The target was a bacterial toxin, or possibly a single domain of one. The site combined strands, helices and loops, and was approached by a nanobody using all three of its CDR loops.

Target: MARFEYNSEKSKTNKERHGIDFDEARELWEGTHVIIPAKNVLGENRYAILGLVRKRVHMAIYTERGAGIRIISCHKADKRWVNLYEKSIKG

Starting nanobody: QVQLQESGGGLVQAGGSLRLSCAASGHTFSISAMGWFRQAPGKEREFVGAINPVIGKTSYADSVKDRFTISRDNAKNTVYLEMNNLKPEDTAVYYCAAQHVYSKGNRRSSLFNYWGQGTQVTVSS

Structure prediction before any mutation:
Amino acid sequence: MARFEYNSEKSKTNKERHGIDFDEARELWEGTHVIIPAKNVLGENRYAILGLVRKRVHMAIYTERGAGIRIISCHKADKRWVNLYEKSIKG
Amino acid sequence: QVQLQESGGGLVQAGGSLRLSCAASGHTFSISAMGWFRQAPGKEREFVGAINPVIGKTSYADSVKDRFTISRDNAKNTVYLEMNNLKPEDTAVYYCAAQHVYSKGNRRSSLFNYWGQGTQVTVSS
């Protein structure tokens, strides 16, 4: 399994605001998911992943860190992203 | 964008072994699944096996299960296909492929976004 990292204060804040911390967000990579090709932001590539947590589509933003993954944010996906997820997995 | 380059193909006697490599470059952290297809002359391209490079889960076609192994080196963004106990019917062009979608049981070539140029494997009797 690839190494995951994150800022612990951001994970706590994400839990308070969105009901999910970044330990739970790792589930996105284990189930059916879609990754949106990244854009470079301030010299680093940022990616979006769409997948299921507790049977709900969630979106996480992450960046690469060496050979590992740094999670930046995670929340329930809005309708536009849910629609993209559903279309993508039907392929 | 992702680019894929295969290497390691060649001629091998039946019963032999061969290891193929697929190096990925570009936005490699966008890859949800990476794998191998093969195509023999006059046949449709068929699934060989795949790996989720983040979690390391693998799947294989029944025809190659127990003989072929897929592994990864995330530091090198490279996936390997180790082929053992090769048979003449394994003769094909082997293609590396990658996609942005991970779904258990998803083996259709139409779902893979990126393809290498292919590497020939020839198994003589």

Numbering is sequential along each chain and follows no antibody scheme. All structures and outcomes here were computed, and none was checked by experiment. Each mutant was made from, and compared with, the best design so far, called the template.

## Mutant 1

The short version for H27T/V54H/I55H: likely much worse binding. In CDR2, V54 had nestled against the target's F4, W29 and I69, and I55 against its M1, W29 and E30, while H27 in CDR1 only grazed the toxin. Polar histidines may have suited this greasy patch poorly, but the mutant could not be placed reliably.

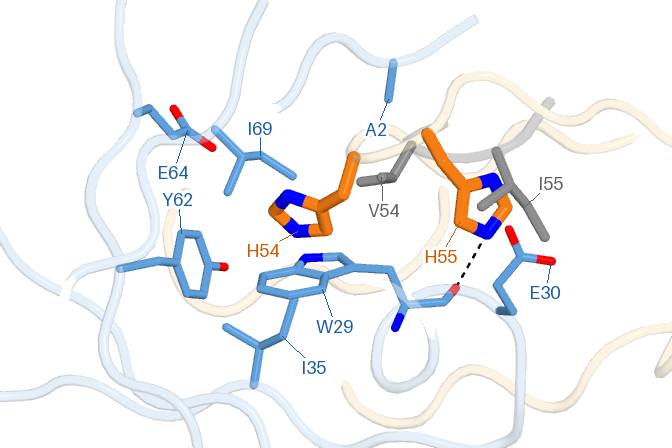
V54H and I55H near the target's W29, E30 and I69, with old side chains gray, new ones orange and target residues blue. In every panel, a dashed line is a polar contact in that particular model; only those that persist from model to model count as bonds in the text.

## Mutant 2

With S32T/K104D, predicted binding went up. In CDR1, T32 lost serine's hydrogen bond to the target's H33 but touched both H33 and I35. Position 104 in CDR3 stayed peripheral, and the binder's F29 shifted toward the target's I36 and P37. Neither change could be credited alone, and both entered the template.

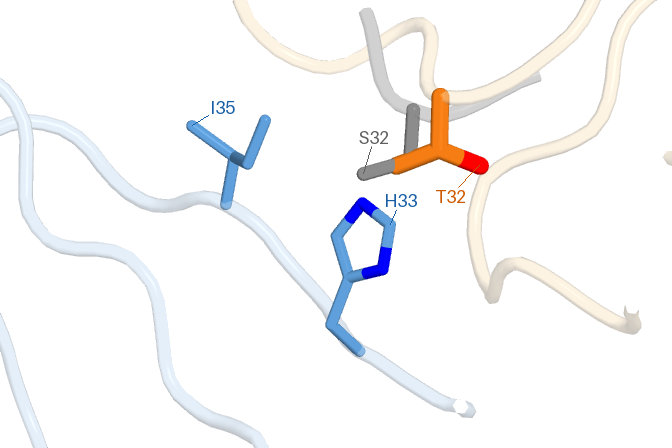
S32T beside the target's H33 and I35.

## Mutant 3

Given F29I/Y102N, the binder was expected to bind far worse. F29 had rested on the target's I36, P37 and Y47, and Y102 in CDR3 on its E30, G31 and H33. No dependable pose emerged, perhaps because smaller side chains could not replace the broad faces of these rings.

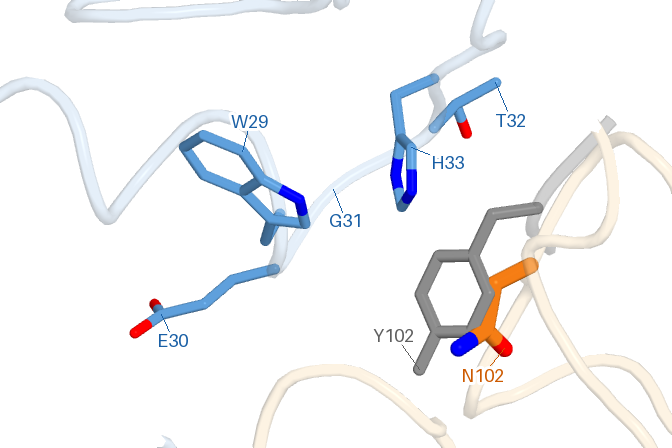
Y102N, laid onto the template's pose, near the target's E30, G31 and H33.

## Mutant 4

In the F29W/S30D/Y102A variant, the modelled association was much weaker than in the template. The changes enlarged the ring at 29, put a charge at 30, which had only brushed the target's I35, and removed the ring lying against its H33. With no trustworthy pose, their effects could not be separated.

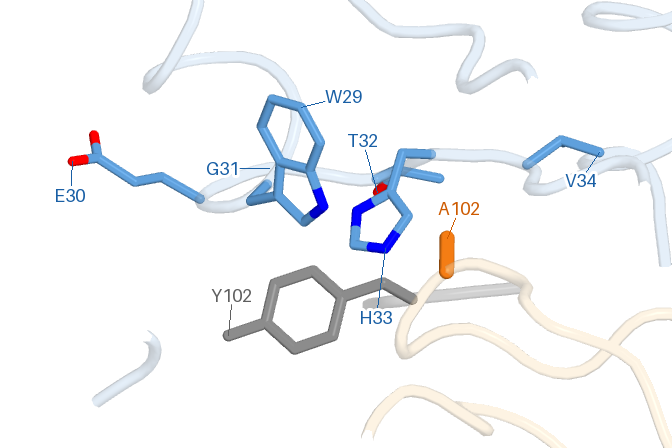
Y102A near the target's E30, G31 and H33.

## Mutant 5

The verdict on F29M/T32Y was likely much worse binding. Flexible methionine replaced the ring against the target's P37 and Y47, and tyrosine may have been too large for the space beside its H33 and I35. The binding position was left uncertain.

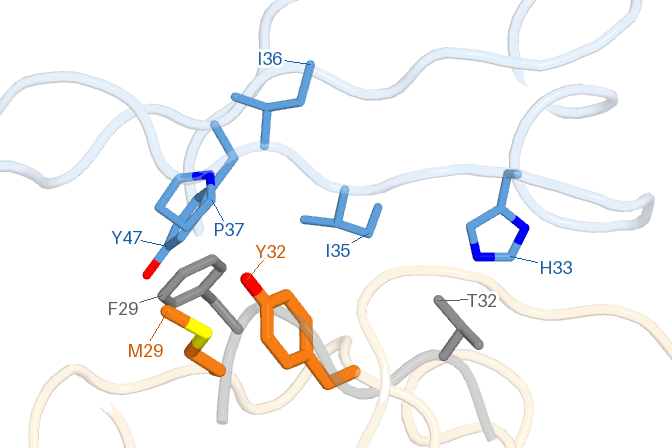
F29M and T32Y near the target's H33, I35, P37 and Y47.

## Mutant 6

Making G105R sent predicted binding sharply down. Neither residue at this CDR3 position touched the toxin consistently, so contacts did not explain the result. The loop may have needed a backbone shape that glycine adopts most easily.

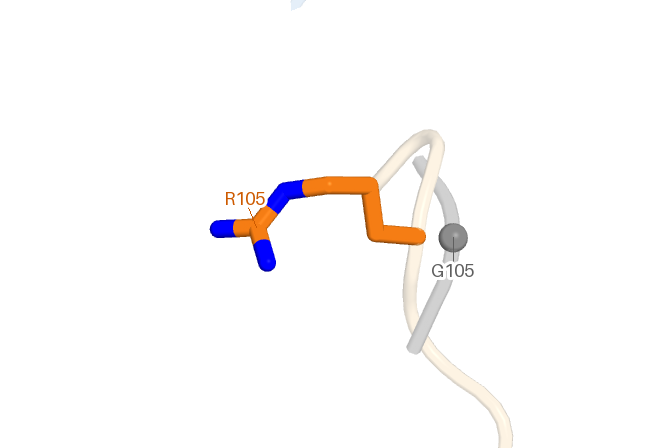
G105R, with no target residue close enough to draw.

## Mutant 7

Given T32A, the binder was predicted to bind better. Alanine kept the contacts with the target's H33 and I35, suggesting that a methyl group was enough there. The binder's F29 left the target's I36 and P37, regaining its original contact with E64 and backbone hydrogen bond to Y62, while the binder's H27 settled against the target's A38. A32 joined the template.

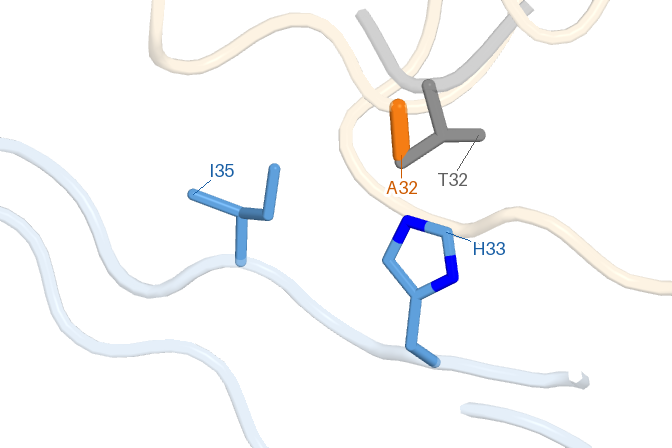
T32A beside the target's H33 and I35.

## Mutant 8

In the I55V/S103N/D104E variant, computed binding was stronger than in the template. V55 still covered the target's M1, W29 and E30, and E104 made no lasting contact. Whereas S103 had only skimmed the target's T32, N103 lay against it and hydrogen-bonded to the backbone of the target's I89. The amide's longer reach plausibly helped, though it was not tested alone. All three changes were kept.

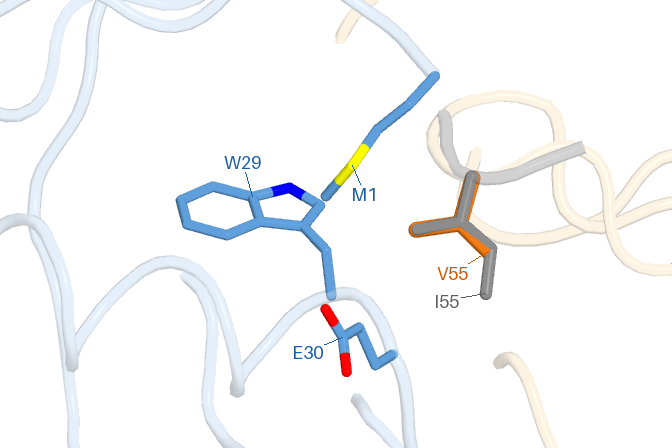
I55V against the target's M1, W29 and E30.

## Mutant 9

For H100L, the forecast was much worse binding. In CDR3, leucine preserved the backbone hydrogen bond to the target's I35 and added contact with its P37. However, the binder's A32 lost the target's I35, and V55 lost the target's W29. Histidine may have helped seat the neighbouring loops.

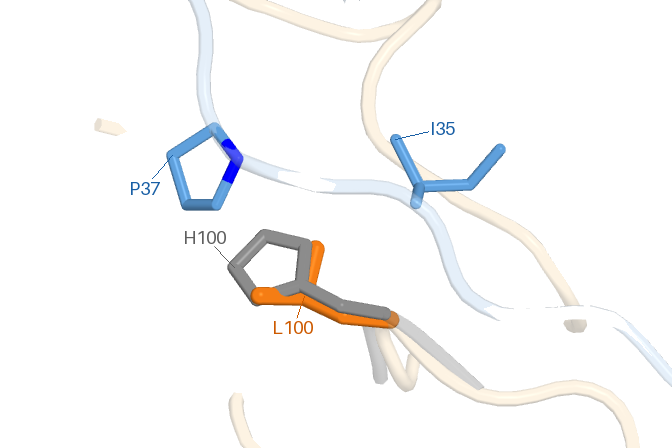
H100L near the target's I35 and P37.

## Mutant 10

With S30H/H100Y/N103Q, predicted binding fell steeply. H30 added the target's I35 to serine's contact with Y47, and Y100 kept the backbone bond to I35. Q103 still bonded to the target's I89 but leaned on it instead of T32. These contacts did not account for the drop, although H100 had again been replaced.

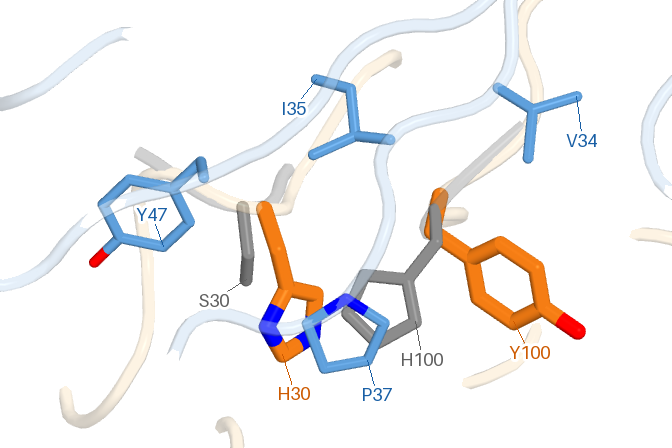
H100Y and S30H near the target's I35, P37 and Y47.

## Mutant 11

Once given S30I/I31Y/V54M, the binder was expected to bind much worse. I30 still met the target's Y47, Y31 remained marginal, and M54 kept valine's contacts while pressing on the target's A2. The binder's F29 lost the target's Y47, so the added bulk may have disturbed its seating.

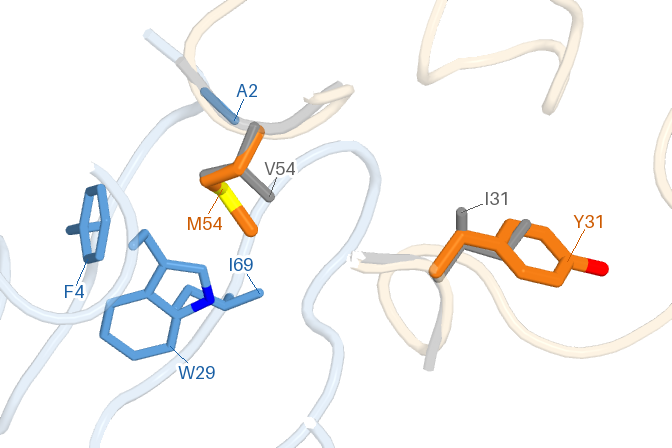
V54M and I31Y, with the target's A2, F4, W29 and I69.

## Mutant 12

In the F29Y/S30Q/A32L variant, modelled binding was far weaker than in the template. F29 had sat among the target's Y47, E64, A67, G68 and I69, but Y29 and L32 found no stable partners, and Q30 left the target's Y47. The binder shifted, bringing its T28 and I31 onto that tyrosine and pulling V55 off the target's W29 and E30. The larger side chains probably did not fit the original arrangement.

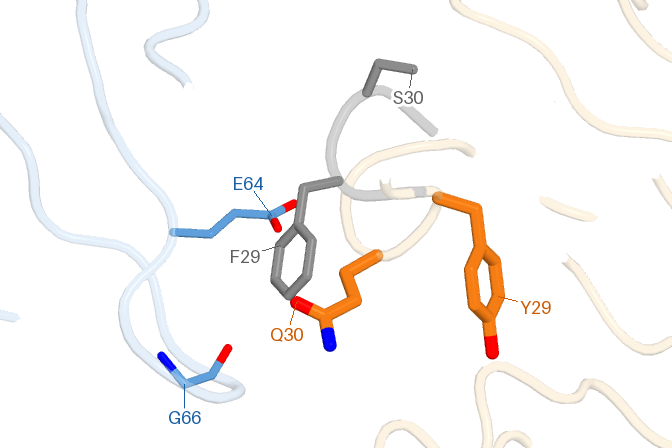
F29Y and S30Q near the target's E64 and G66, with the old binder laid onto the new pose.

## Mutant 13

In short, I31L/H100V/L111Y likely meant much worse binding. Each new residue kept its predecessor's contacts: L31 faintly with the target's I35, V100 with that residue's backbone, and Y111 in CDR3 with the target's G91. The binder's H27 gained a hydrogen bond to the target's N45, but A32 lost the target's I35, as with H100L, hinting again at a supporting role for H100.

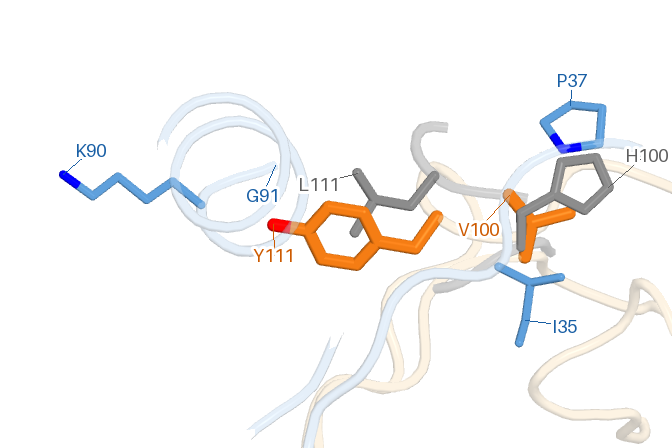
H100V and L111Y near the target's I35, P37, K90 and G91.

## Mutant 14

Introducing F29S/A32V greatly lowered predicted binding, and no convincing pose was found. Serine probably left the space by the target's Y47 and I69 unfilled. Valine resembles the threonine tolerated earlier at 32, which made the lost ring the likelier cause.

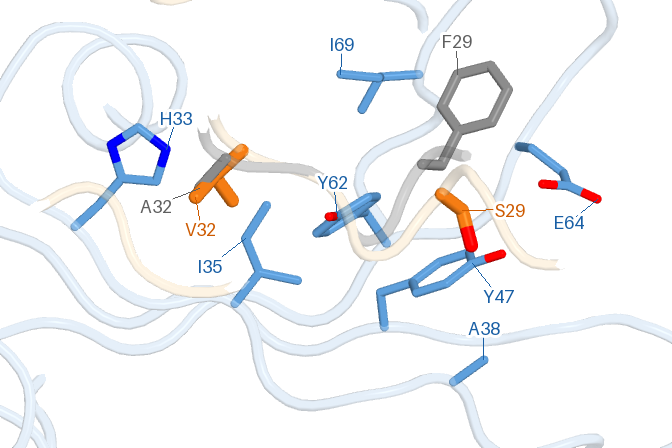
F29S and A32V, laid onto the template's pose, near the target's H33, I35, Y47 and I69.

## Mutant 15

With I31Y/A32Q/N103S, the binder was expected to bind far worse. Its placement became unreliable. Tyrosine added bulk at a marginal position, glutamine may have crowded the target's H33 and I35, and serine reversed the change that had reached the backbone of its I89.

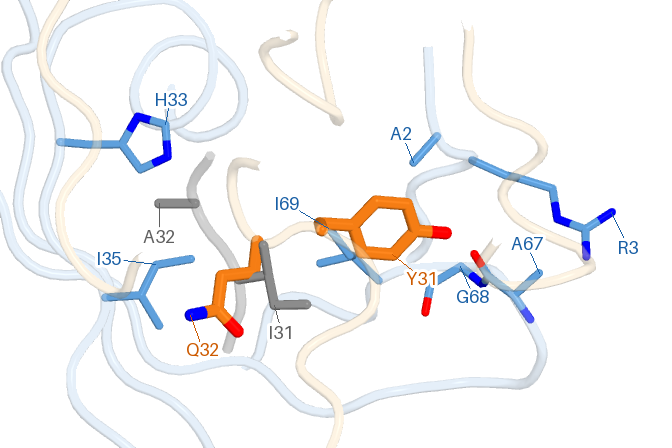
I31Y and A32Q, laid onto the template's pose, near the target's H33, I35 and I69.

## Mutant 16

In the S30H/A32M/V101E variant, computed binding was much weaker than in the template, with no well-defined pose. V101 in CDR3 had sat against the target's V34 and I89, a nonpolar setting where a charge would probably be costly. Larger residues at 30 and 32, by the target's Y47 and H33, could also have contributed.

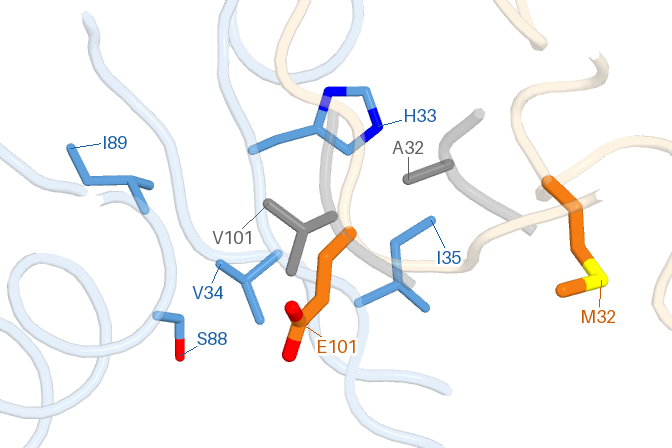
V101E and A32M near the target's H33, V34, I35 and I89.

## Mutant 17

The outlook for S30V/V54F/V101N was much worse binding. V30 added contact with the target's P37, while N101 exchanged the target's I89 for a hydrogen bond to the backbone of its S88. F54 reached the target's I35 but lost its F4, and V55 came off the target's W29. The new contacts apparently did not make up for the disrupted hydrophobic fit.

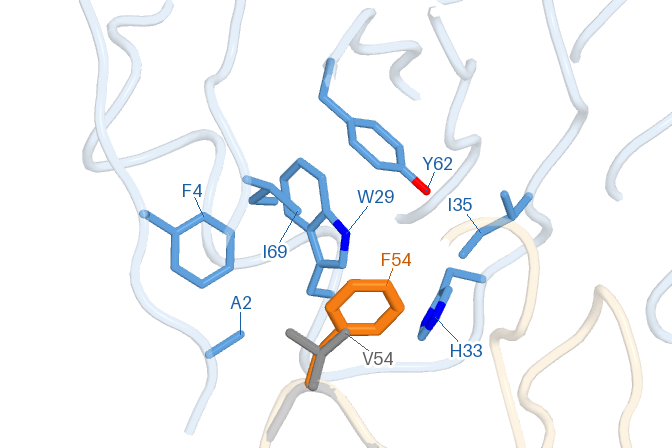
F54 from the V54F change among the target's F4, W29, I35 and I69.

## Mutant 18

On making N52K, predicted binding dropped sharply. In CDR2, N52 had hydrogen-bonded to the backbone of the target's W29. The mutant had no credible pose, suggesting that long, charged lysine could not stand in for the compact amide.

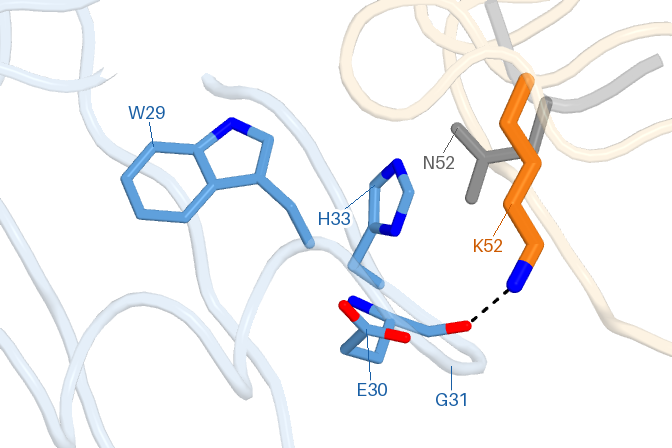
N52K near the target's W29, E30, G31 and H33.

## What the predictions favored

The best design was mutant 8, which carried S32A/I55V/S103N/K104E relative to the start. It was predicted to bind far better than the starting nanobody, with a confidently modelled interface.

Final nanobody: QVQLQESGGGLVQAGGSLRLSCAASGHTFSIAAMGWFRQAPGKEREFVGAINPVVGKTSYADSVKDRFTISRDNAKNTVYLEMNNLKPEDTAVYYCAAQHVYNEGNRRSSLFNYWGQGTQVTVSS

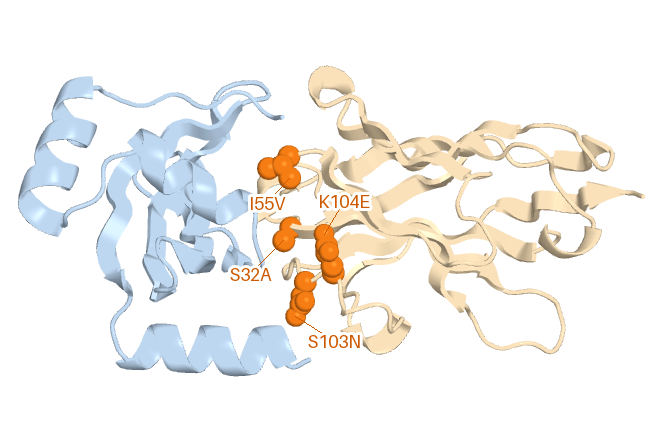
The final complex, with the target pale blue, the binder pale orange and side chains that differ from the start as orange spheres.

In CDR1, the predictions favored phenylalanine at 29 against the target's Y47 and I69, and a small residue at 32, with alanine preferred, against its H33 and I35. In CDR2, they favored N52 bonding to the backbone of the target's W29, with compact hydrophobic residues at 54 and 55 around that tryptophan. In CDR3, they favored H100 and Y102 pairing backbones with the target's I35 and H33, nonpolar V101 against its V34 and I89, and N103 reaching the backbone of I89.

Single changes argued against replacing the binder's N52, H100 or G105, even though G105 made no consistent contact. Combined changes argued, less directly, against replacing F29 or Y102, adding bulk at 30, 32 or 54, and making 101 polar. Extra contacts alone did not ensure better predicted binding, particularly when existing ones were lost.